# Fitting an antibody to a copper ion binding protein

This site on a copper ion binding protein from Actinomycetota posed a mixed chemical problem. Its helical surface placed acidic side chains, which are costly to strip of water, beside nonpolar ones and a neighbouring strand.

Target sequence: MSQTTYTVTGMTCQHCVLSVTEEVGAIEGVTGVQVDLPTGAVTVTSDREVSADQVRAAVEEAGYQLAS

Starting antibody Fv: VH: EVQLVQSGAEVKKPGSSVKVSCKASGYNLIFSRLSWVRQAPGQGLEWMGVIFPAFDLTNYAQKFQGRVTITADESTSTAYMELSSLRSEDTAVYYCARLLTGSSPDSGYWGQGTLVTVSS VL: NFMLTQPHSVSESPGKTVTISCTRSSGSIGSHKVQWYQQRPGSAPTTVIYEDTRRPSGVPDRFSGSIDSSSNSASLTISGLKTEDEADYYCQSEDFSPLLYVFGGGTKLTVL

Computed backbone of the complex, before any changes:
């Protein structure tokens, strides 16, 4: 079980939280997604390695940006 | 591949209940919104309610409030819709569906439908 | 709650273009995403447009969606009509306080 927190920009509403959770949760191996809307923090829990590139692709598909 | 596979057709008497299952595969049911939608013969689509298990969120159309219960079981990747106090007007095809925004495979976003017939 | 109003039916000849409207009764259509579904007789609906304008994989680019904020409506446009496009079409939109979804009444497309 590993856990990584990313910063996501462009999330301004609760709908954003649902969309990000759906896209990131679709990544193989993801077992948990926690979004803190005020800070843009997205914490990904997984049972296998999940790359930053996979998270970036999911966040961009939801319509937002992953900060480096 | 995303698939939603529903339980088989049912014939029910007025006043009884029906529980329709929807087994999800190819994605994690917990991280997605799932809706139930019905369609009476010759009629349009009618939204009944939604579940988003990751947020413990359920909400029902006002017309069905008090008669419908939508649940999900993570261990079996299966969602359920139970409609009680059935009447002949509840005769319809019932669908589970992902009515979400965002990307994902477009096939398999609707279940195949479950015909529920309510007759005396 | 809000309503989505669609024409009951539209018809057009093969090879031509048809547009199906979907007008939202309250709240701004531009503030919420619109989906379009195609349903052939005896089949489950399938998505042809999501998030106002996007096509799922496998949907031909002759299907397009648009939003007109001035009329508070969405439109599905099908160009190069084929007889296989004959189906019922539903628009669907949402609200978030509370989370709910609404379908339009459906439009029967006939390809003559």
């Amino acid at each position: 079980m590993s856990q990584t927190t990313y910063t996501v920009t462009g999330m301004t509403c609760q709908h954003c939280v649902l969309s990000v959770t759906e896209e990131v949760g679709a990544i193989e191996g993801v077992t948990g997604v926690q979004v803190d809307l005020p800070t843009g923090a997205v914490t990904v829990t997984s049972d296998r390695e999940v790359s930053a590139d996979q998270v970036r692709a999911a966040v961009e598909e939801a319509g937002y940006q992953l900060a480096s | 591949e995303v698939q939603l596979v529903q339980s088989g057709a049912e014939v029910k008497k007025p006043g009884s209940s029906v529980k329709v299952s929807c087994k999800a595969s190819g994605y994690n049911l917990i991280f997605s919104r799932l809706s139930w939608v019905r369609q009476a013969p010759g009629q349009g689509l009618e939204w009944m309610g939604v579940i988003f298990p990751a947020f413990d969120l359920t909400n029902y159309a006002q017309k069905f409030q008090g008669r419908v219960t939508i649940t999900a079981d993570e261990s079996t990747s299966t969602a359920y819709m139970e409609l009680s106090s059935l009447r002949s007007e509840d005769t319809a095809v019932y669908y589970c569906a992902r009515l979400l925004t965002g990307s994902s495979p477009d096939s398999g976003y609707w279940g195949q439908g479950t015909l529920v017939t309510v007759s005396s | 709650n809000f309503m989505l109003t669609q024409p009951h039916s539209v018809s057009e000849s093969p090879g031509k273009t048809v547009t199906i409207s979907c007008t939202r009764s309250s709240g701004s259509i531009g503030s919420h995403k619109v989906q379009w579904y195609q349903q052939r007789p005896g089949s489950a609906p399938t998505t042809v447009i999501y998030e106002d304008t996007r096509r799922p994989s496998g949907v031909p680019d002759r299907f397009s969606g648009s939003i007109d904020s001035s009329s508070n409506s969405a439109s599905l446009t099908i160009s190069g009509l084929k007889t296989e496009d004959e189906a019922d079409y539903y628009c669907q939109s949402e609200d978030f306080s509370p989370l709910l979804y609404v379908f339009g009444g459906g439009t029967k497309l006939t390809v003559l």

All structures and binding effects here were computed, and would need experiments to confirm them. Numbering is sequential along each chain. Antibody residues carry VH or VL, and unlabelled residues belong to the target.

## Step 1: VH p.Phe31Val + p.Phe55Leu + p.Ser103Asn + VL p.Phe96Leu

VH Phe31 lay against Gly25, Thr31 and Gly32, and VH Phe55 against Val17, Leu18 and Thr21. VH Ser103 made a backbone hydrogen bond with Glu23, while VL Phe96 met His15. Predicted binding was reduced, so the start remained the running best. No reliable pose emerged, perhaps because the aromatic rings had supplied needed surface.

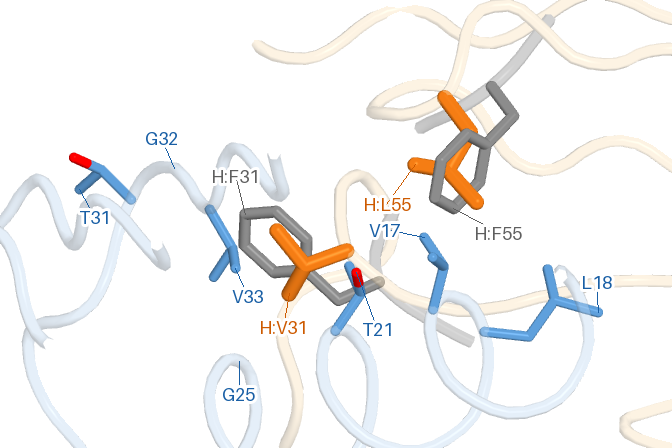
VH p.Phe31Val + p.Phe55Leu, with old side chains gray, new ones orange, and target residues including Leu18 and Gly25 blue. The close-ups each come from a single predicted structure, whose polar contacts are dashed; the text counts only contacts that most of the models share.

## Step 2: VH p.Arg33Tyr + VL p.Phe96Leu

VH Arg33, in CDR-H1, touched Leu18 and held Glu22 through a salt bridge and backbone hydrogen bond; VL Phe96 contacted His15. The predicted effect was negative. The antibody could not be placed confidently, plausibly because tyrosine could not balance Glu22's charge.

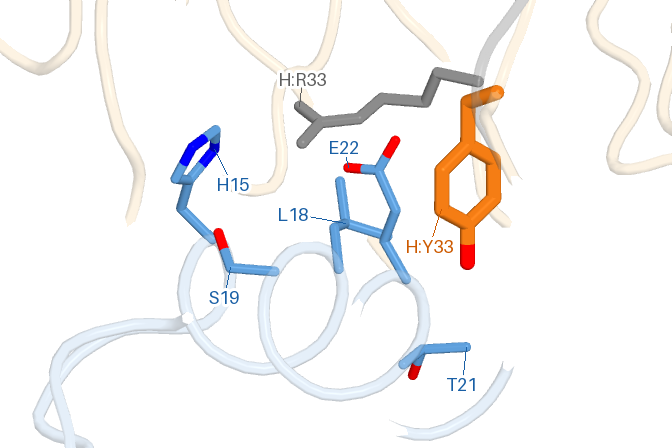
VH p.Arg33Tyr near Leu18 and Glu22.

## Step 3: VH p.Phe31Met + p.Ser32Gly + p.Leu100Thr + p.Thr101His

VH Phe31 covered the Gly25 patch, VH Ser32 grazed Glu22, VH Leu100 leaned on Glu22, and VH Thr101 hydrogen-bonded to His15. Predicted binding was essentially unchanged, and the substitutions were dropped. VH Met31 retained Gly25 and Gly32, while VH His101 reached Glu22, possibly offsetting the contact VH Thr100 lost.

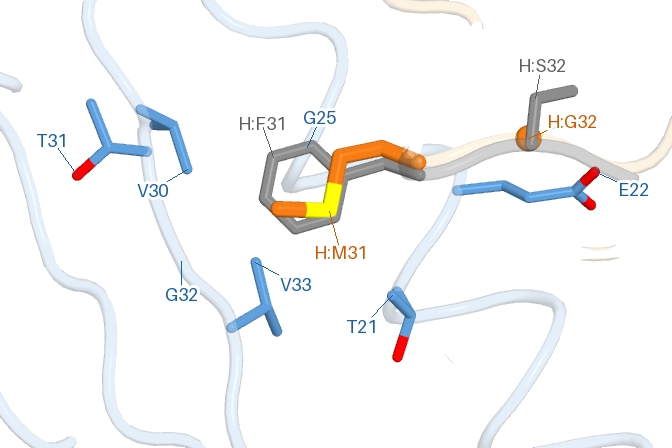
VH p.Phe31Met + p.Ser32Gly near Glu22, Gly25 and Gly32.

## Step 4: VH p.Arg33Ile + p.Leu100Ile

Both original residues contacted Glu22, the arginine through its salt bridge. The pair was predicted to weaken binding greatly. No dependable pose remained, and lost charge pairing was a likely cause.

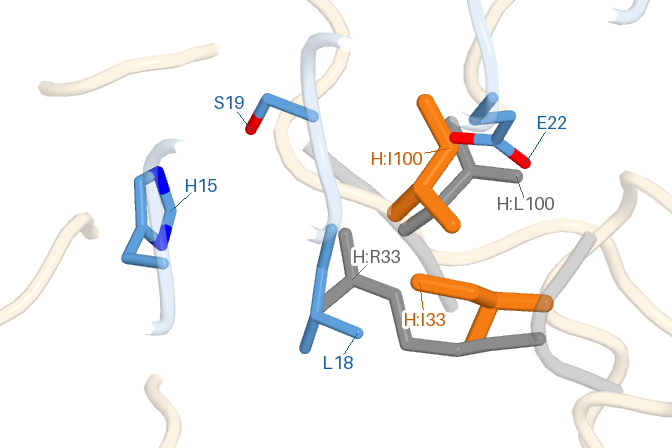
VH p.Arg33Ile + p.Leu100Ile near Leu18 and Glu22.

## Step 5: VH p.Gly102Tyr + p.Ser103Lys

In CDR-H3, VH Gly102 brushed Glu23 and VH Ser103 hydrogen-bonded to it. Predicted binding improved, making this the running best. VH Tyr102 lay across Ser19, Glu22 and Glu23, hydrogen-bonding to Glu22, and VH Lys103 formed a salt bridge with Glu23. VH Ser32 gained a hydrogen bond to Glu22. These partners for the acidic helix probably outweighed the lost salt bridge between VL Arg54 and Glu61.

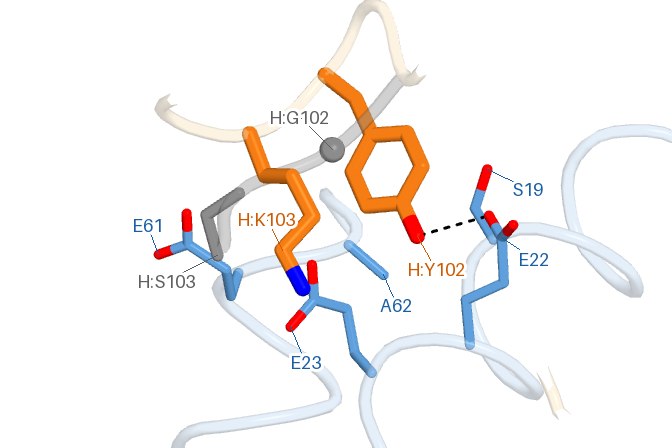
VH p.Gly102Tyr + p.Ser103Lys near Ser19, Glu22 and Glu23.

## Step 6: VH p.Asn28Ser + p.Phe52Met + p.Leu100Tyr + VL p.Leu99Arg

VH Phe52 covered Leu18, Thr21 and Glu22, and VL Leu99 met Leu18. VH Asn28 grazed Val30, as VH Leu100 did Glu22. By the model, this variant was much less likely to bind. Its placement was uncertain, but losing a ring and adding charge beside nonpolar Leu18 may have hurt.

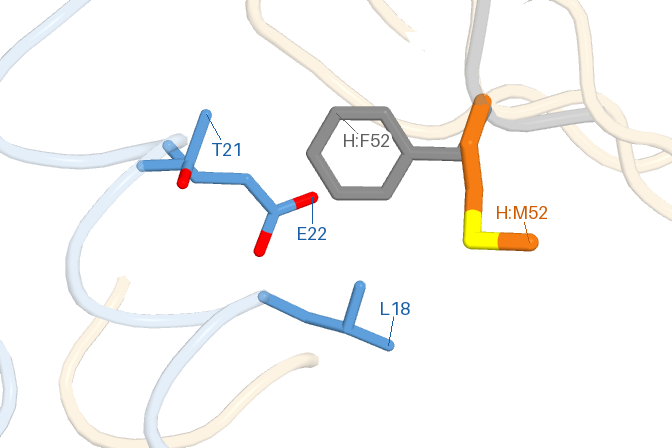
VH p.Phe52Met, overlaid on the earlier design's pose, near Leu18, Thr21 and Glu22.

## Step 7: VH p.Phe31Leu + p.Tyr102Pro + p.Lys103Ser + VL p.Leu99Phe

VH Phe31 spanned Gly25 and the strand, VH Tyr102 and VH Lys103 engaged the acidic helix, and VL Leu99 touched Leu18. The predicted effect was positive, and this became the running best.

VH Leu31 met Gly25, Val30 and Gly32, VH Pro102 reached Ala26, and VL Phe99 covered His15 and Leu18. VH Ser103 regained its Glu23 bond and touched Glu61, whose salt bridge with VL Arg54 returned. Together these gains may have offset VL Glu51 approaching the like-charged Glu23.

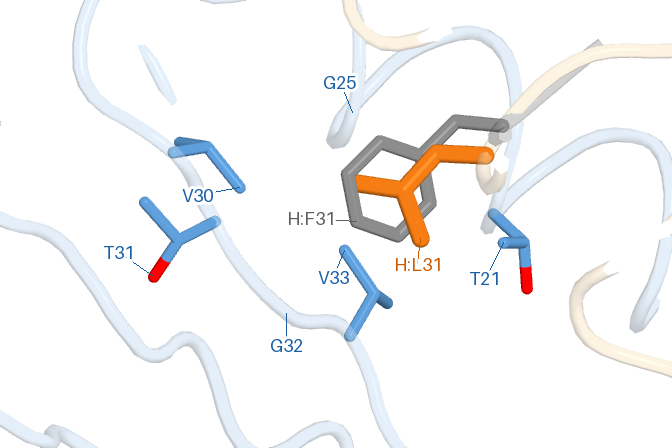
VH p.Phe31Leu near Gly25, Val30 and Gly32.

## Step 8: VH p.Leu31Val + p.Arg33Lys + VL p.Glu94Asp + p.Phe99Asp

VH Leu31 occupied the Gly25 patch, VH Arg33 held Glu22, VL Glu94 skimmed His15, and VL Phe99 covered His15 and Leu18. Predicted binding was sharply reduced, with no trustworthy pose. Lysine kept the charge, so arginine's shape may have mattered, though aspartate beside Leu18 was also suspect.

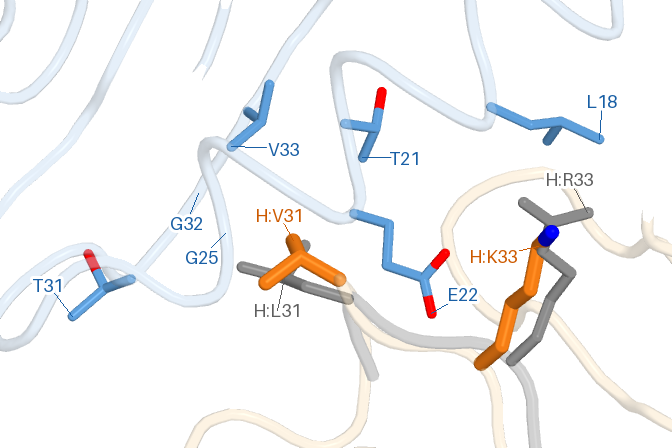
VH p.Leu31Val + p.Arg33Lys near Glu22 and Gly25.

## Step 9: VH p.Phe55Pro + p.Pro102Leu + VL p.Phe96Tyr + p.Phe99Asn

The phenylalanines collectively covered His15, Val17, Leu18 and Thr21, while VH Pro102 touched Ala26. The predicted effect was strongly negative. VL Tyr96 kept His15 and VH Leu102 met Glu23, but VH Pro55 and VL Asn99 only skimmed the target. VH Phe52 lost Thr21, and VH Ser32 its Glu22 bond. Thinner nonpolar packing probably contributed.

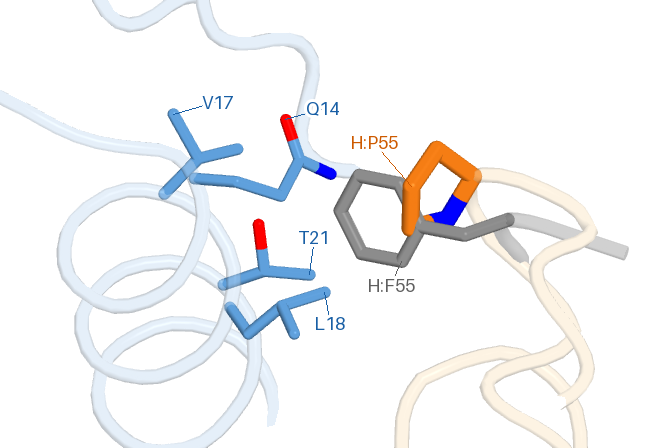
VH p.Phe55Pro near Gln14, Val17, Leu18 and Thr21.

## Step 10: VH p.Leu31Tyr + p.Phe52Ile + p.Phe55Ile + p.Ser103Tyr

Both CDR-H2 rings rested on Leu18 and Thr21, VH Leu31 sat by Gly25, and VH Ser103 contacted Glu23 and Glu61. These substitutions were predicted to weaken binding severely. No convincing pose emerged; isoleucines may have replaced flat rings poorly, or the tyrosines caused crowding.

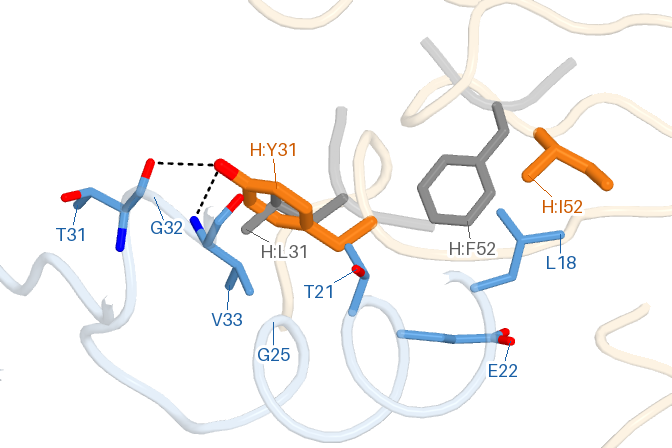
VH p.Leu31Tyr + p.Phe52Ile near Leu18, Thr21 and Gly25.

## Step 11: VH p.Leu31Asn + VL p.Phe96Leu

VH Leu31 touched Gly25, Val30 and Gly32, and VL Phe96, in CDR-L3, touched His15. Binding became far less likely, by the model. Without a reliable pose, the cost of added polarity could not be separated from that of the missing ring.

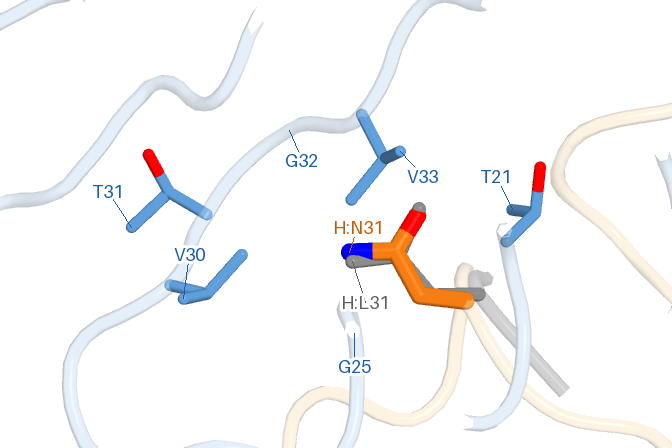
VH p.Leu31Asn near Gly25, Val30 and Gly32.

## Step 12: VH p.Leu31Phe + VL p.Phe96Ala

The original residues again covered the Gly25 patch and His15. Predicted binding was greatly reduced. VH Phe31 made its earlier contacts, but VL Ala96 lost His15, VH Ser32 lost its Glu22 bond, and VH Arg33 no longer pressed against Glu22. This suggested, without isolating it, a role for the ring at His15.

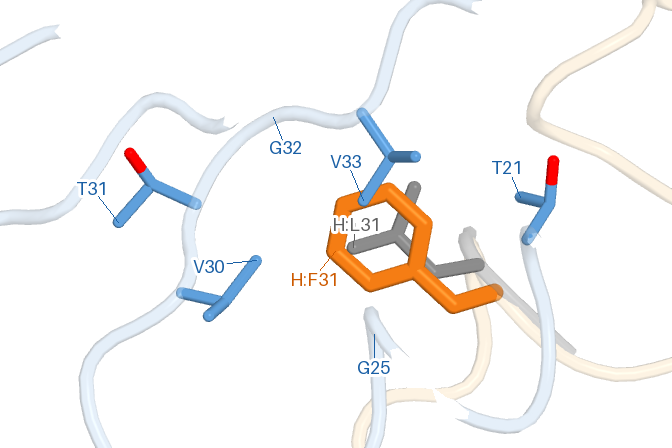
VH p.Leu31Phe near Gly25, Thr31 and Val33.

## Step 13: VH p.Leu31Ile + p.Leu100Ile

VH Leu31 sat on Gly25, Val30 and Gly32, while VH Leu100 scarcely reached Glu22. The predicted effect was heavily negative. VH Ile31 traded Val30 for Thr21, VH Ile100 made no lasting contact, and VH Asn28 gained a hydrogen bond to Thr31's backbone. These modest shifts did not explain the loss.

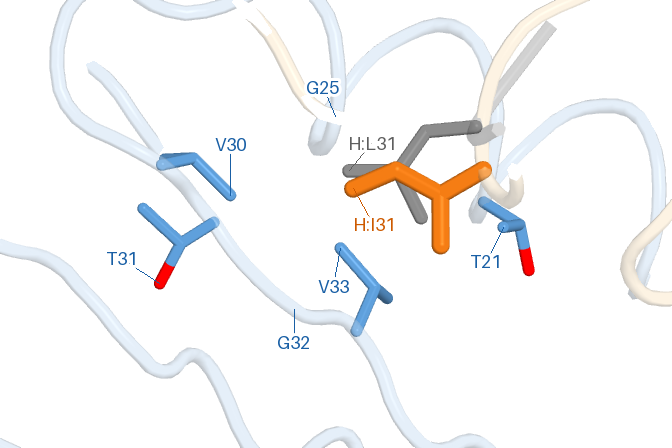
VH p.Leu31Ile near Thr21, Gly25 and Gly32.

## Step 14: VH p.Leu31Phe + p.Leu34Met

VH Leu31 covered the Gly25 patch, whereas VH Leu34 had no stable target contact. Predicted binding was again much reduced. VH Phe31 met Gly25, Thr31 and Gly32, and VH Met34 stayed off the target, so the contacts left the result unexplained.

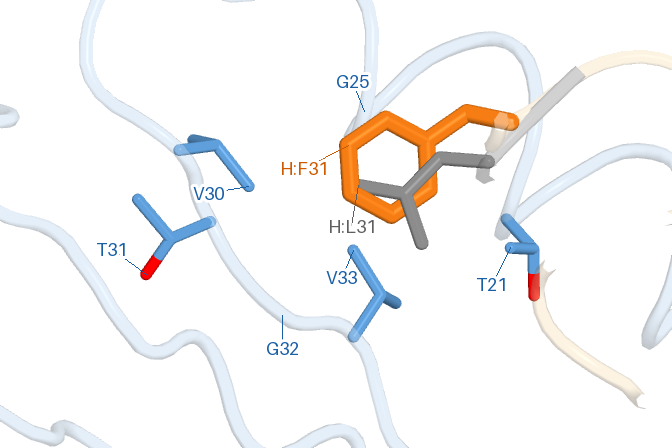
VH p.Leu31Phe near Gly25, Thr31 and Gly32.

## Step 15: VH p.Asn28Tyr + p.Arg33Phe + p.Thr101Lys + VL p.Phe99Met

VH Asn28 grazed Val30 and Thr31, VH Arg33 held Glu22, VH Thr101 brushed Glu23, and VL Phe99 covered His15 and Leu18. The set was predicted to weaken binding substantially. VH Tyr28 packed more closely, but VL Met99 only skimmed Leu18. VH Phe33 kept the backbone bond to Glu22 without the salt bridge, probably a costly loss, and VH Lys101 supplied no replacement.

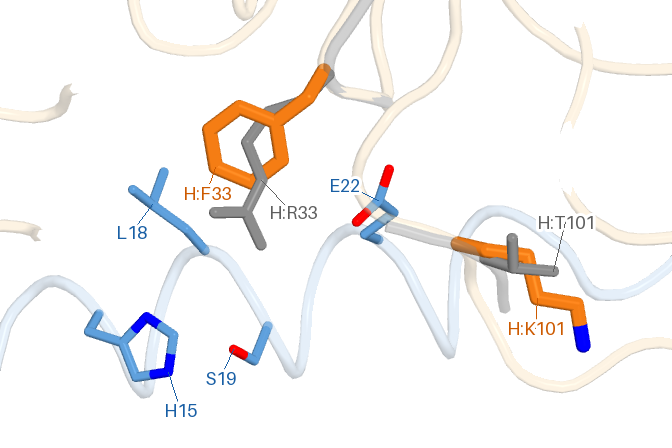
VH p.Arg33Phe + p.Thr101Lys near Leu18 and Glu22.

## Step 16: VH p.Leu31Trp + p.Ser103Asn

VH Leu31 rested by Gly25, and VH Ser103 contacted Glu23 and Glu61. The model made this variant far less likely to bind. It found no secure pose; tryptophan may have been too bulky, although the asparagine could also have contributed.

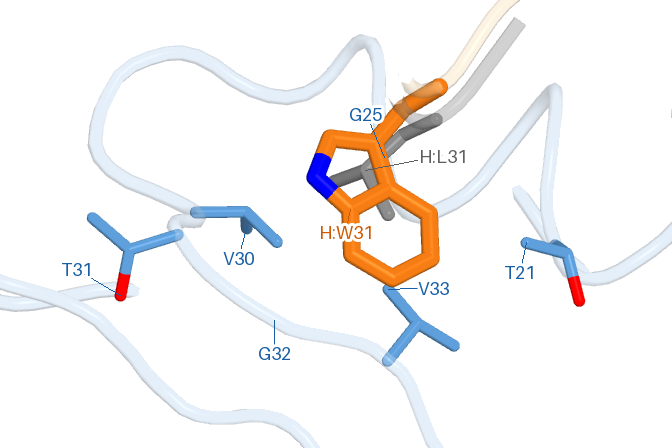
VH p.Leu31Trp near Gly25, Val30 and Gly32.

## Step 17: VH p.Ala54Tyr + VL p.Ser97Asp

Neither original residue touched the target consistently. The pair was predicted to strengthen binding and became the running best. VH Tyr54, in CDR-H2, lay against Thr21, Gly32 and Val33 and hydrogen-bonded to Val33's backbone, while VL Asp97 made no stable contact. VH Pro102 gained Glu22, although VH Leu31 lost Gly32 and VL Phe99 lost Leu18. Tyrosine's reach to the strand was the likelier cause, but it was never tested alone.

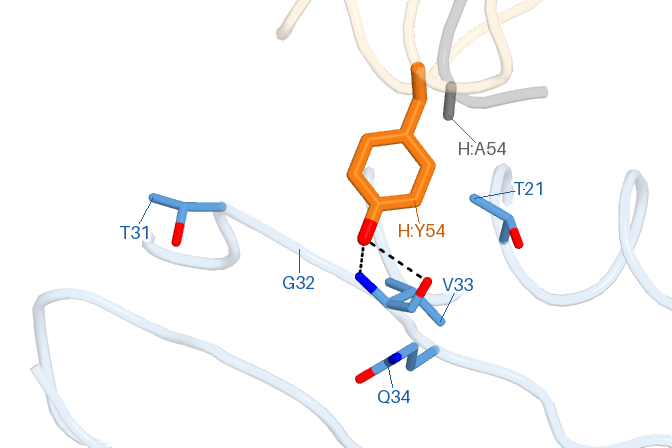
VH p.Ala54Tyr near Thr21, Gly32 and Val33.

## The resulting design

The overall best came from step 17, with a confidently modelled interface and predicted binding far above the start. It carried VH p.Phe31Leu + p.Ala54Tyr + p.Gly102Pro + VL p.Ser97Asp + p.Leu99Phe.

Final sequence: VH: EVQLVQSGAEVKKPGSSVKVSCKASGYNLILSRLSWVRQAPGQGLEWMGVIFPYFDLTNYAQKFQGRVTITADESTSTAYMELSSLRSEDTAVYYCARLLTPSSPDSGYWGQGTLVTVSS VL: NFMLTQPHSVSESPGKTVTISCTRSSGSIGSHKVQWYQQRPGSAPTTVIYEDTRRPSGVPDRFSGSIDSSSNSASLTISGLKTEDEADYYCQSEDFDPFLYVFGGGTKLTVL

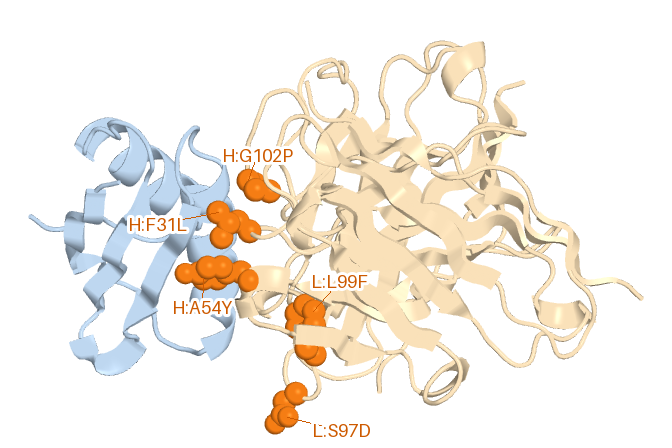
The whole final complex, with the target pale blue, the antibody pale orange, and side chains differing from the start as orange spheres.

## What this target wanted

Because substitutions always came in groups, these preferences remained inferences. The predictions favored charged or polar partners for the acids: VH Arg33 and VH Ser32 at Glu22, VH Ser103 at Glu23, and VL Arg54 at Glu61. Around them they favored aromatic rings, with VH Phe52 and VH Phe55 over Leu18 and Thr21, VL Phe96 against His15, and VH Tyr54 bonding to the strand. Nonpolar VH Leu31 and compact VH Pro102 suited the surface around Gly25 and Ala26.

The predictions disfavored every design that replaced VH Arg33, even with lysine, removed those phenylalanine rings, or put a charged or polar residue at VL position 99. At VH position 31, beta-branched, polar and very large side chains appeared only in designs with reduced predicted binding.